A minibinder against the bacterial methane oxygenase PmoA

Target sequence, PmoA: MIRVAKSLCLLAFLATTAVSQAAVQVKKVGDVVRVSFDDQLFTEYHYKNVSRPFLYPVIGPTGEGLTRNYPMKDVPGEARDHVHHRSLYFAHGDVNGVDFWAETVHRGKVPGLTVHDAFLELKSGEVGVIKTRNRLMTGDRKKQVGTEIFTIEFSRKDDRRYIDFTAEIAATHGPIVMGDTKEGTMAIRLASTMRVRAVDKSPGKGQIITSAGVTGKEAWGTRAAWVDYYGPVKGQTVGVAIFDHPTNLRHPTWWHVRDYGLFAANPFGKRYFERLEDKTAGNYTIPAGKSLTLRYRFYLHKGKTVQAQVAEEYRHWTR

Starting binder sequence: MKLKRFTDEDIRKEFEEFIPGLLKLYREMREQGYSDEEIRETTKQALDLFLEDLIDDIQIFNRP

The site on PmoA consisted mostly of loops and was rich in basic residues. The 64-residue binder met it with two helices and both terminal loops. Binder Glu14, Asp56 and Asp57 formed salt bridges among target Arg107, Lys182 and Arg258, while binder Phe61 rested against target Arg271, Tyr272 and Arg275. Throughout, residues numbered up to 64 belong to the binder and higher numbers to the target.

All structures and outcomes were computed predictions, and none was checked by experiment. Each candidate was made from and compared with the baseline, the best design up to that point.

1. Changing phenylalanine 6 to leucine, leucine 49 to lysine and phenylalanine 61 to leucine was predicted to be strongly deleterious. In the baseline, Phe6 grazed Arg271, Leu49 lay against His106, and Phe61 covered the patch around Tyr272. No reliable complex emerged, so the damage could not be traced to one mutation.

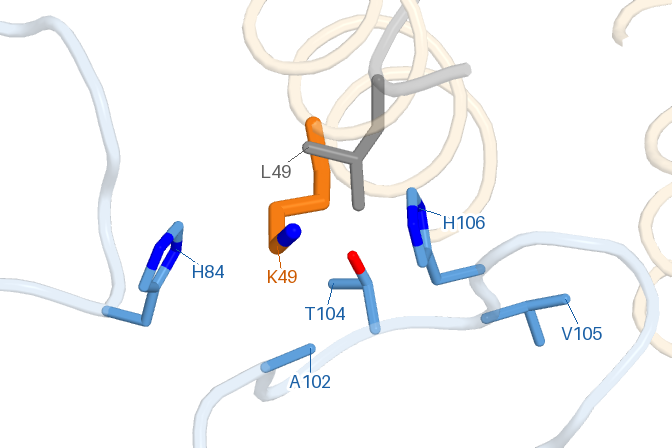
Leucine 49 to lysine, with the old side chain gray, the new one orange, and target residues including His84 and His106 blue. Throughout, dashed lines are the polar contacts of just the one model drawn; the text counts only contacts that most of the models share.

2. The candidate with lysine 4 to leucine and leucine 49 to lysine ranked far lower. Lys4, in the N-terminal loop, had paired with Glu277, which leucine cannot do. The binding mode was again uncertain, and the shared Lys49 hinted that positive charge was unwelcome beside His106.

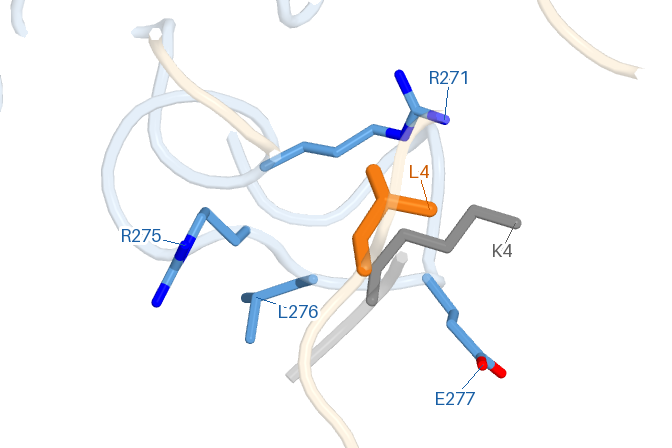
Lysine 4 to leucine, near target Arg275, Leu276 and Glu277.

3. Predicted affinity decreased with lysine 4 to tyrosine and arginine 63 to lysine. Both terminal loops kept their backbone hydrogen bonds to Arg275, but position 4 lost its salt bridge to Glu277 and position 63 its bridge to Glu218. A new hydrogen bond from Glu52 to His82 apparently did not compensate.

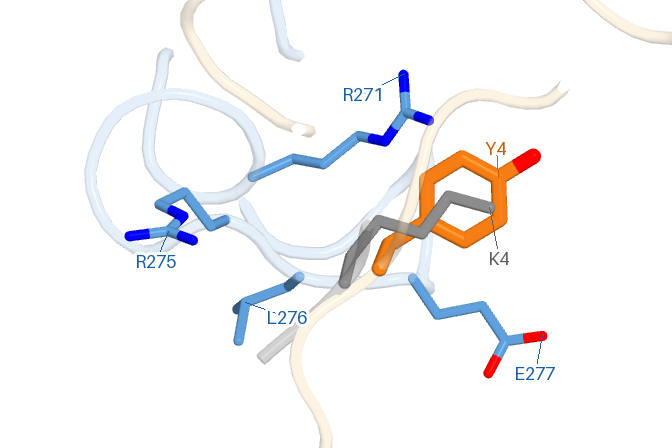
Lysine 4 to tyrosine, beside target Arg275, Leu276 and Glu277.

4. Aspartate 57 to alanine with phenylalanine 61 to serine was expected to reduce affinity sharply. These mutations stripped helix 2 of a carboxylate that bridged Arg107 and Lys182 and of the ring against Tyr272. Either loss could have mattered, but the binder could not be placed with confidence.

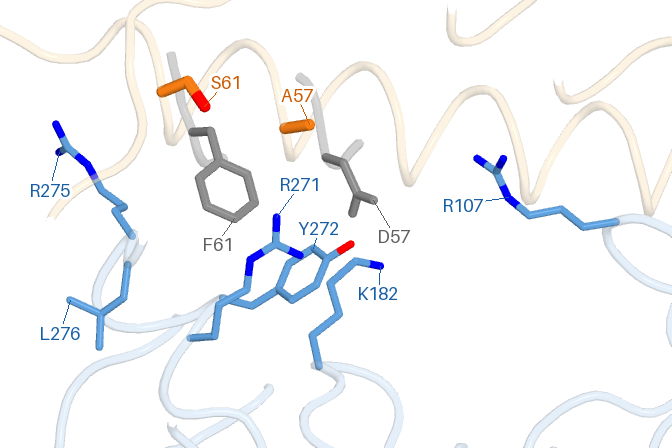
Phenylalanine 61 to serine and aspartate 57 to alanine, with target Arg107, Lys182 and Tyr272.

5. Phenylalanine 6 to tyrosine with aspartate 57 to glutamate was predicted to be neutral and was not kept. Tyr6 made no lasting contact, and the longer Glu57 traded its salt bridges for packing against Tyr272. A new backbone hydrogen bond between Lys2 and Glu277 may have offset the loss.

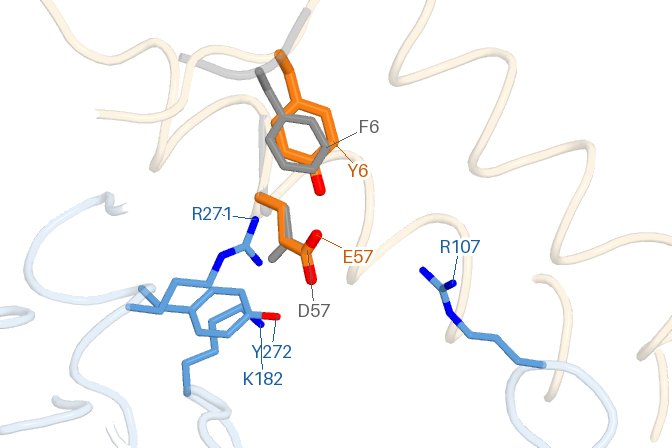
Aspartate 57 to glutamate and phenylalanine 6 to tyrosine, with target Arg107, Lys182, Arg271 and Tyr272.

6. Combining leucine 3 to phenylalanine, lysine 4 to glutamine and alanine 46 to serine gave a candidate that ranked lower. Phe3 leaned on Arg275 as leucine had, and Ser46 in helix 2 gained a hydrogen bond to the Val105 backbone. The clearest loss was the Glu277 salt bridge, unavailable to uncharged glutamine.

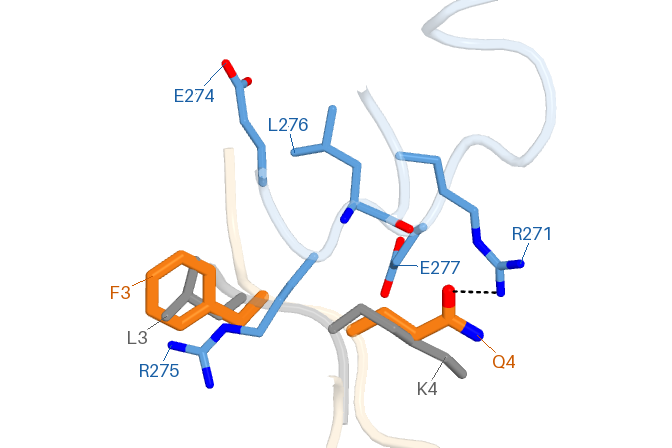
Lysine 4 to glutamine and leucine 3 to phenylalanine, along target Glu274 to Glu277.

7. Leucine 3 to alanine, lysine 4 to threonine and alanine 46 to serine were together predicted to be deleterious. Ser46 again bonded to Val105, but Ala3 scarcely reached Arg275. Positions 4 and 63 lost their backbone bonds to that arginine, and the Glu277 bridge disappeared, suggesting looser termini.

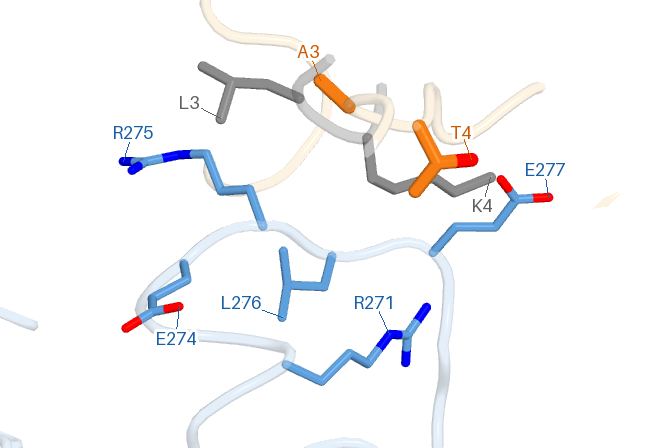
Lysine 4 to threonine and leucine 3 to alanine, along target Glu274 to Glu277.

8. With lysine 4 to arginine, glutamate 17 to histidine and alanine 46 to glycine, predicted affinity decreased greatly. Arginine preserved the charge, and Glu17 and Ala46 had only brushed the target, so the old contacts explained little. Glycine may have destabilized helix 2, though no dependable model of the complex was obtained.

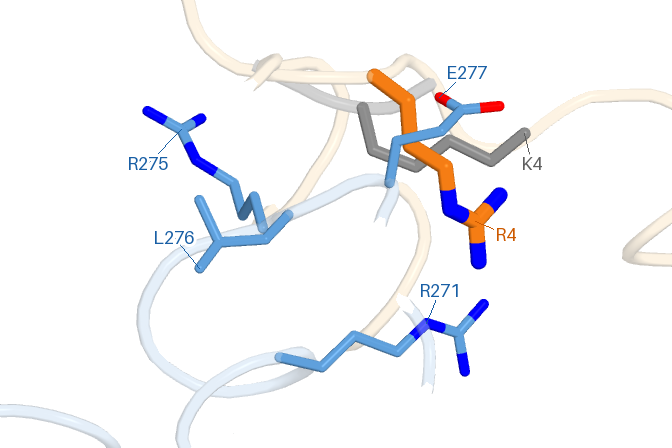
Lysine 4 to arginine, near target Arg275, Leu276 and Glu277.

9. Glycine 21 to valine with leucine 49 to tyrosine was predicted to be strongly beneficial, and this candidate became the baseline. Where glycine had barely reached Gly108, Val21 gave helix 1 a side chain against Arg107, while Tyr49 maintained the His106 contact. Phe50 now met Arg107, and Asp53 gained bridges to Arg107 and Lys182 as Asp57 released Arg107. The larger side chains probably seated the helices better around this target loop, although their separate contributions were unresolved.

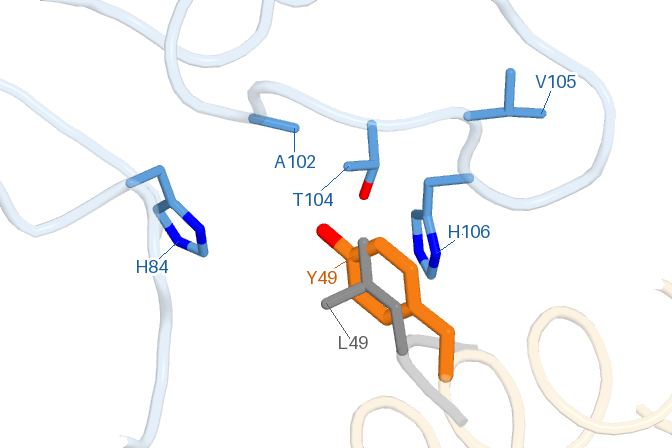
Leucine 49 to tyrosine, with target His84, Ala102 and His106.

10. The candidate carrying lysine 4 to phenylalanine and glutamate 17 to alanine ranked far below the new baseline. Phe4 retained the backbone bond to Arg275 but gave up Leu276 and the charge pairing with Glu277. Position 17 had no stable contact before or after, yet Arg107 lost both Glu14 and Phe50, suggesting an indirect cost.

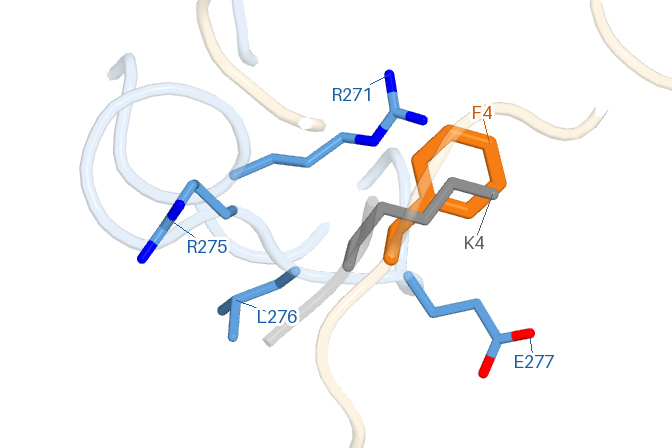
Lysine 4 to phenylalanine, beside target Arg275, Leu276 and Glu277.

11. Mutating leucine 3 to histidine and aspartate 57 to phenylalanine was expected to reduce affinity severely. Leu3 had lain against Arg275, and Asp57 had paired with Lys182. A bulky, uncharged ring plausibly suited that basic patch poorly, but the resulting structure was too uncertain to tell.

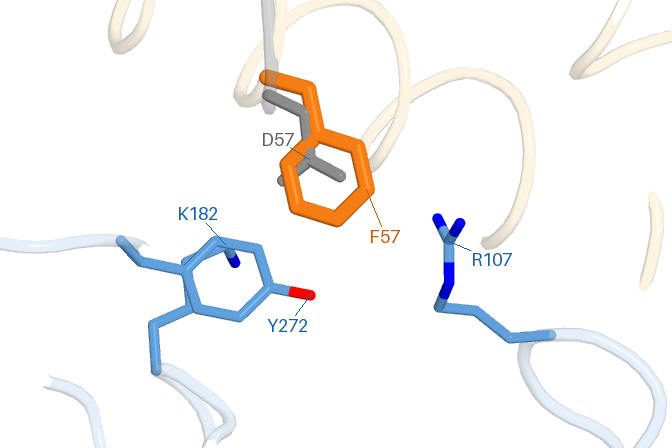
Aspartate 57 to phenylalanine, among target Arg107, Lys182 and Tyr272.

12. Glutamate 52 to leucine, aspartate 56 to glutamate and phenylalanine 61 to tryptophan together ranked much lower. Leu52 reached Asp81 and His82, Glu56 kept its bridges and added a hydrogen bond to Tyr260, and Trp61 covered the same patch as phenylalanine. These gains may have been outweighed by the loss of the backbone bond from position 61 to Arg275 and of the bridge from Lys4 to Glu277.

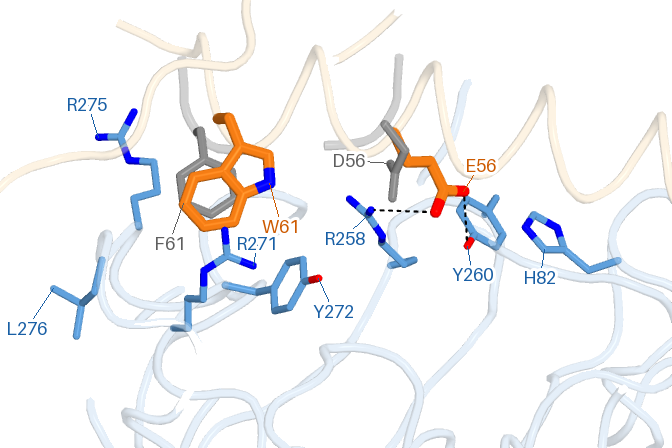
Phenylalanine 61 to tryptophan and aspartate 56 to glutamate, with target Arg258, Tyr260, Tyr272 and Arg275.

13. Arginine 5 to methionine with aspartate 57 to arginine was predicted to be deleterious. Met5 removed a positive charge near Arg275 and touched Glu277, but Arg57 forfeited the Lys182 bridge and sat beside like-charged Arg107. The binder shifted, perhaps through repulsion, and Lys4 lost its backbone bond to Arg275.

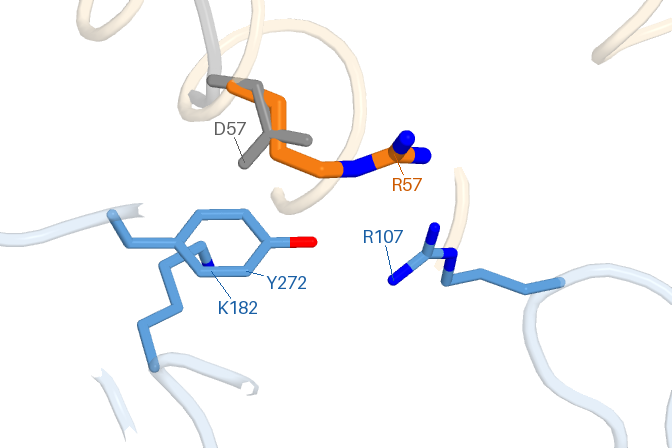
Aspartate 57 to arginine, among target Arg107, Lys182 and Tyr272.

14. After glutamate 14 to lysine and arginine 63 to aspartate, predicted affinity decreased steeply. In helix 1, a salt bridge to Arg107 became an encounter between positive charges. In the tail, Asp63 kept none of arginine's contacts with Trp220, Phe273 and Arg275. Either reversal could have been responsible.

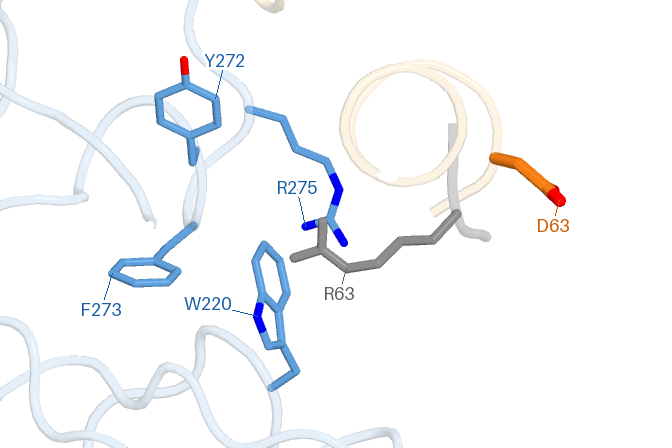
Arginine 63 to aspartate, near target Trp220, Phe273 and Arg275.

15. Tyrosine 49 to phenylalanine with aspartate 53 to threonine ranked far lower. Phe49 still met His106 and also reached His82 and His84. Thr53, however, lost the hydrogen bond to His106 and the bridges to Arg107 and Lys182, making the missing carboxylate the likelier cause.

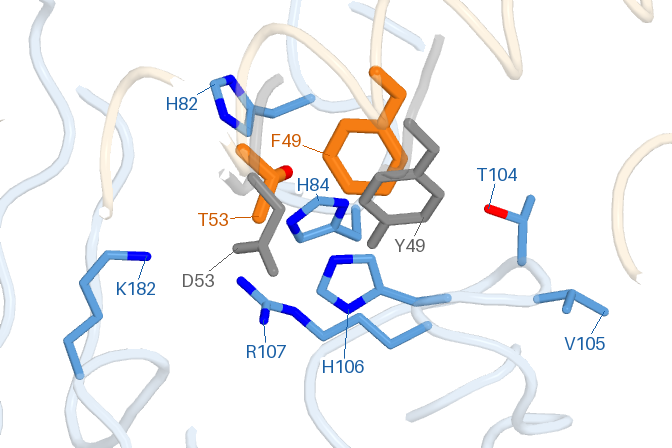
Tyrosine 49 to phenylalanine and aspartate 53 to threonine, with target His84, His106, Arg107 and Lys182.

16. Phenylalanine 18 to histidine, leucine 25 to serine and proline 64 to aspartate were expected to enhance affinity, and all were kept. In the baseline, Phe18 only skimmed Arg107 and Leu25 had no steady partner. Now His18 rested on Val105 and His106, and Ser25 on Val105. Asp64 made no lasting contact where proline had grazed Arg275. A closer fit of helix 1 probably explained the gain, which came even though Lys4 lost its Glu277 bridge.

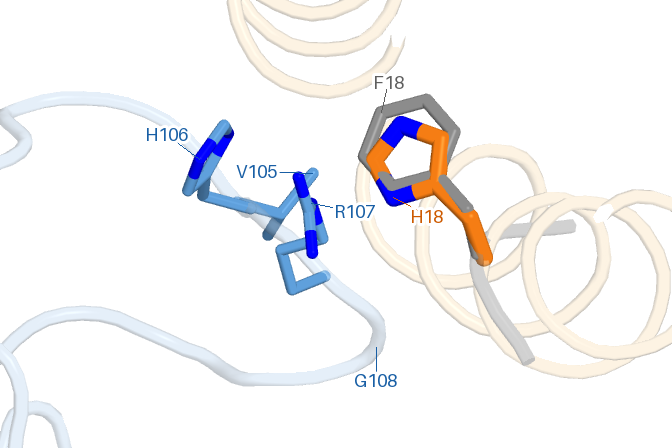
Phenylalanine 18 to histidine, with the old binder laid onto the new pose beside target Val105 to Gly108.

Candidate 16 was the best design overall and ranked far higher than the start, with a confidently predicted interface. It carried Val21 and Tyr49 from candidate 9, along with His18, Ser25 and Asp64.

Final binder sequence: MKLKRFTDEDIRKEFEEHIPVLLKSYREMREQGYSDEEIRETTKQALDYFLEDLIDDIQIFNRD

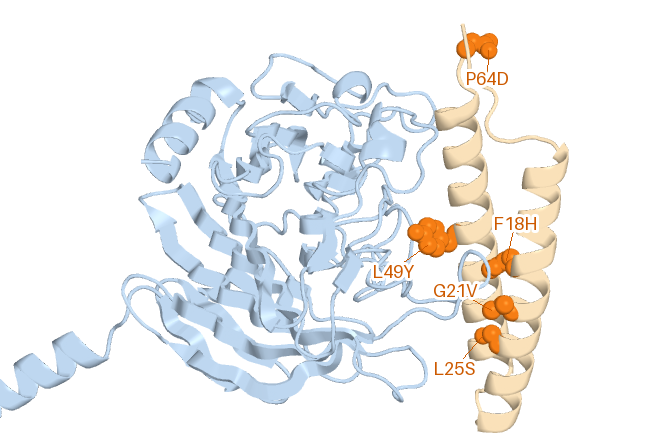
The final complex, with the target pale blue, the binder pale orange and the side chains that differ from the start as orange spheres.

The predictions favored a binder that enclosed the target loop from Thr104 to Gly108 with both helices. On helix 1, this meant small or medium side chains near Val105 (His18, Val21 and Ser25) and an acid at position 14 facing Arg107. On helix 2, it meant an aromatic ring at 49 among the target histidines, Phe50 against Arg107, and aspartates at 53, 56 and 57 to meet Arg107, Lys182 and Arg258. Hydrophobic Ile60 and Phe61 extended the interface onto Trp220 and Tyr272, respectively.

The predictions disfavored candidates with positive charge at 14, 49 or 57, without the acid at 53 or 57, or with Phe61 or Arg63 replaced. Every candidate that replaced Lys4 also ranked lower, although its salt bridge was absent from the final design. Because mutations always came in groups, these preferences for individual positions remained inferences.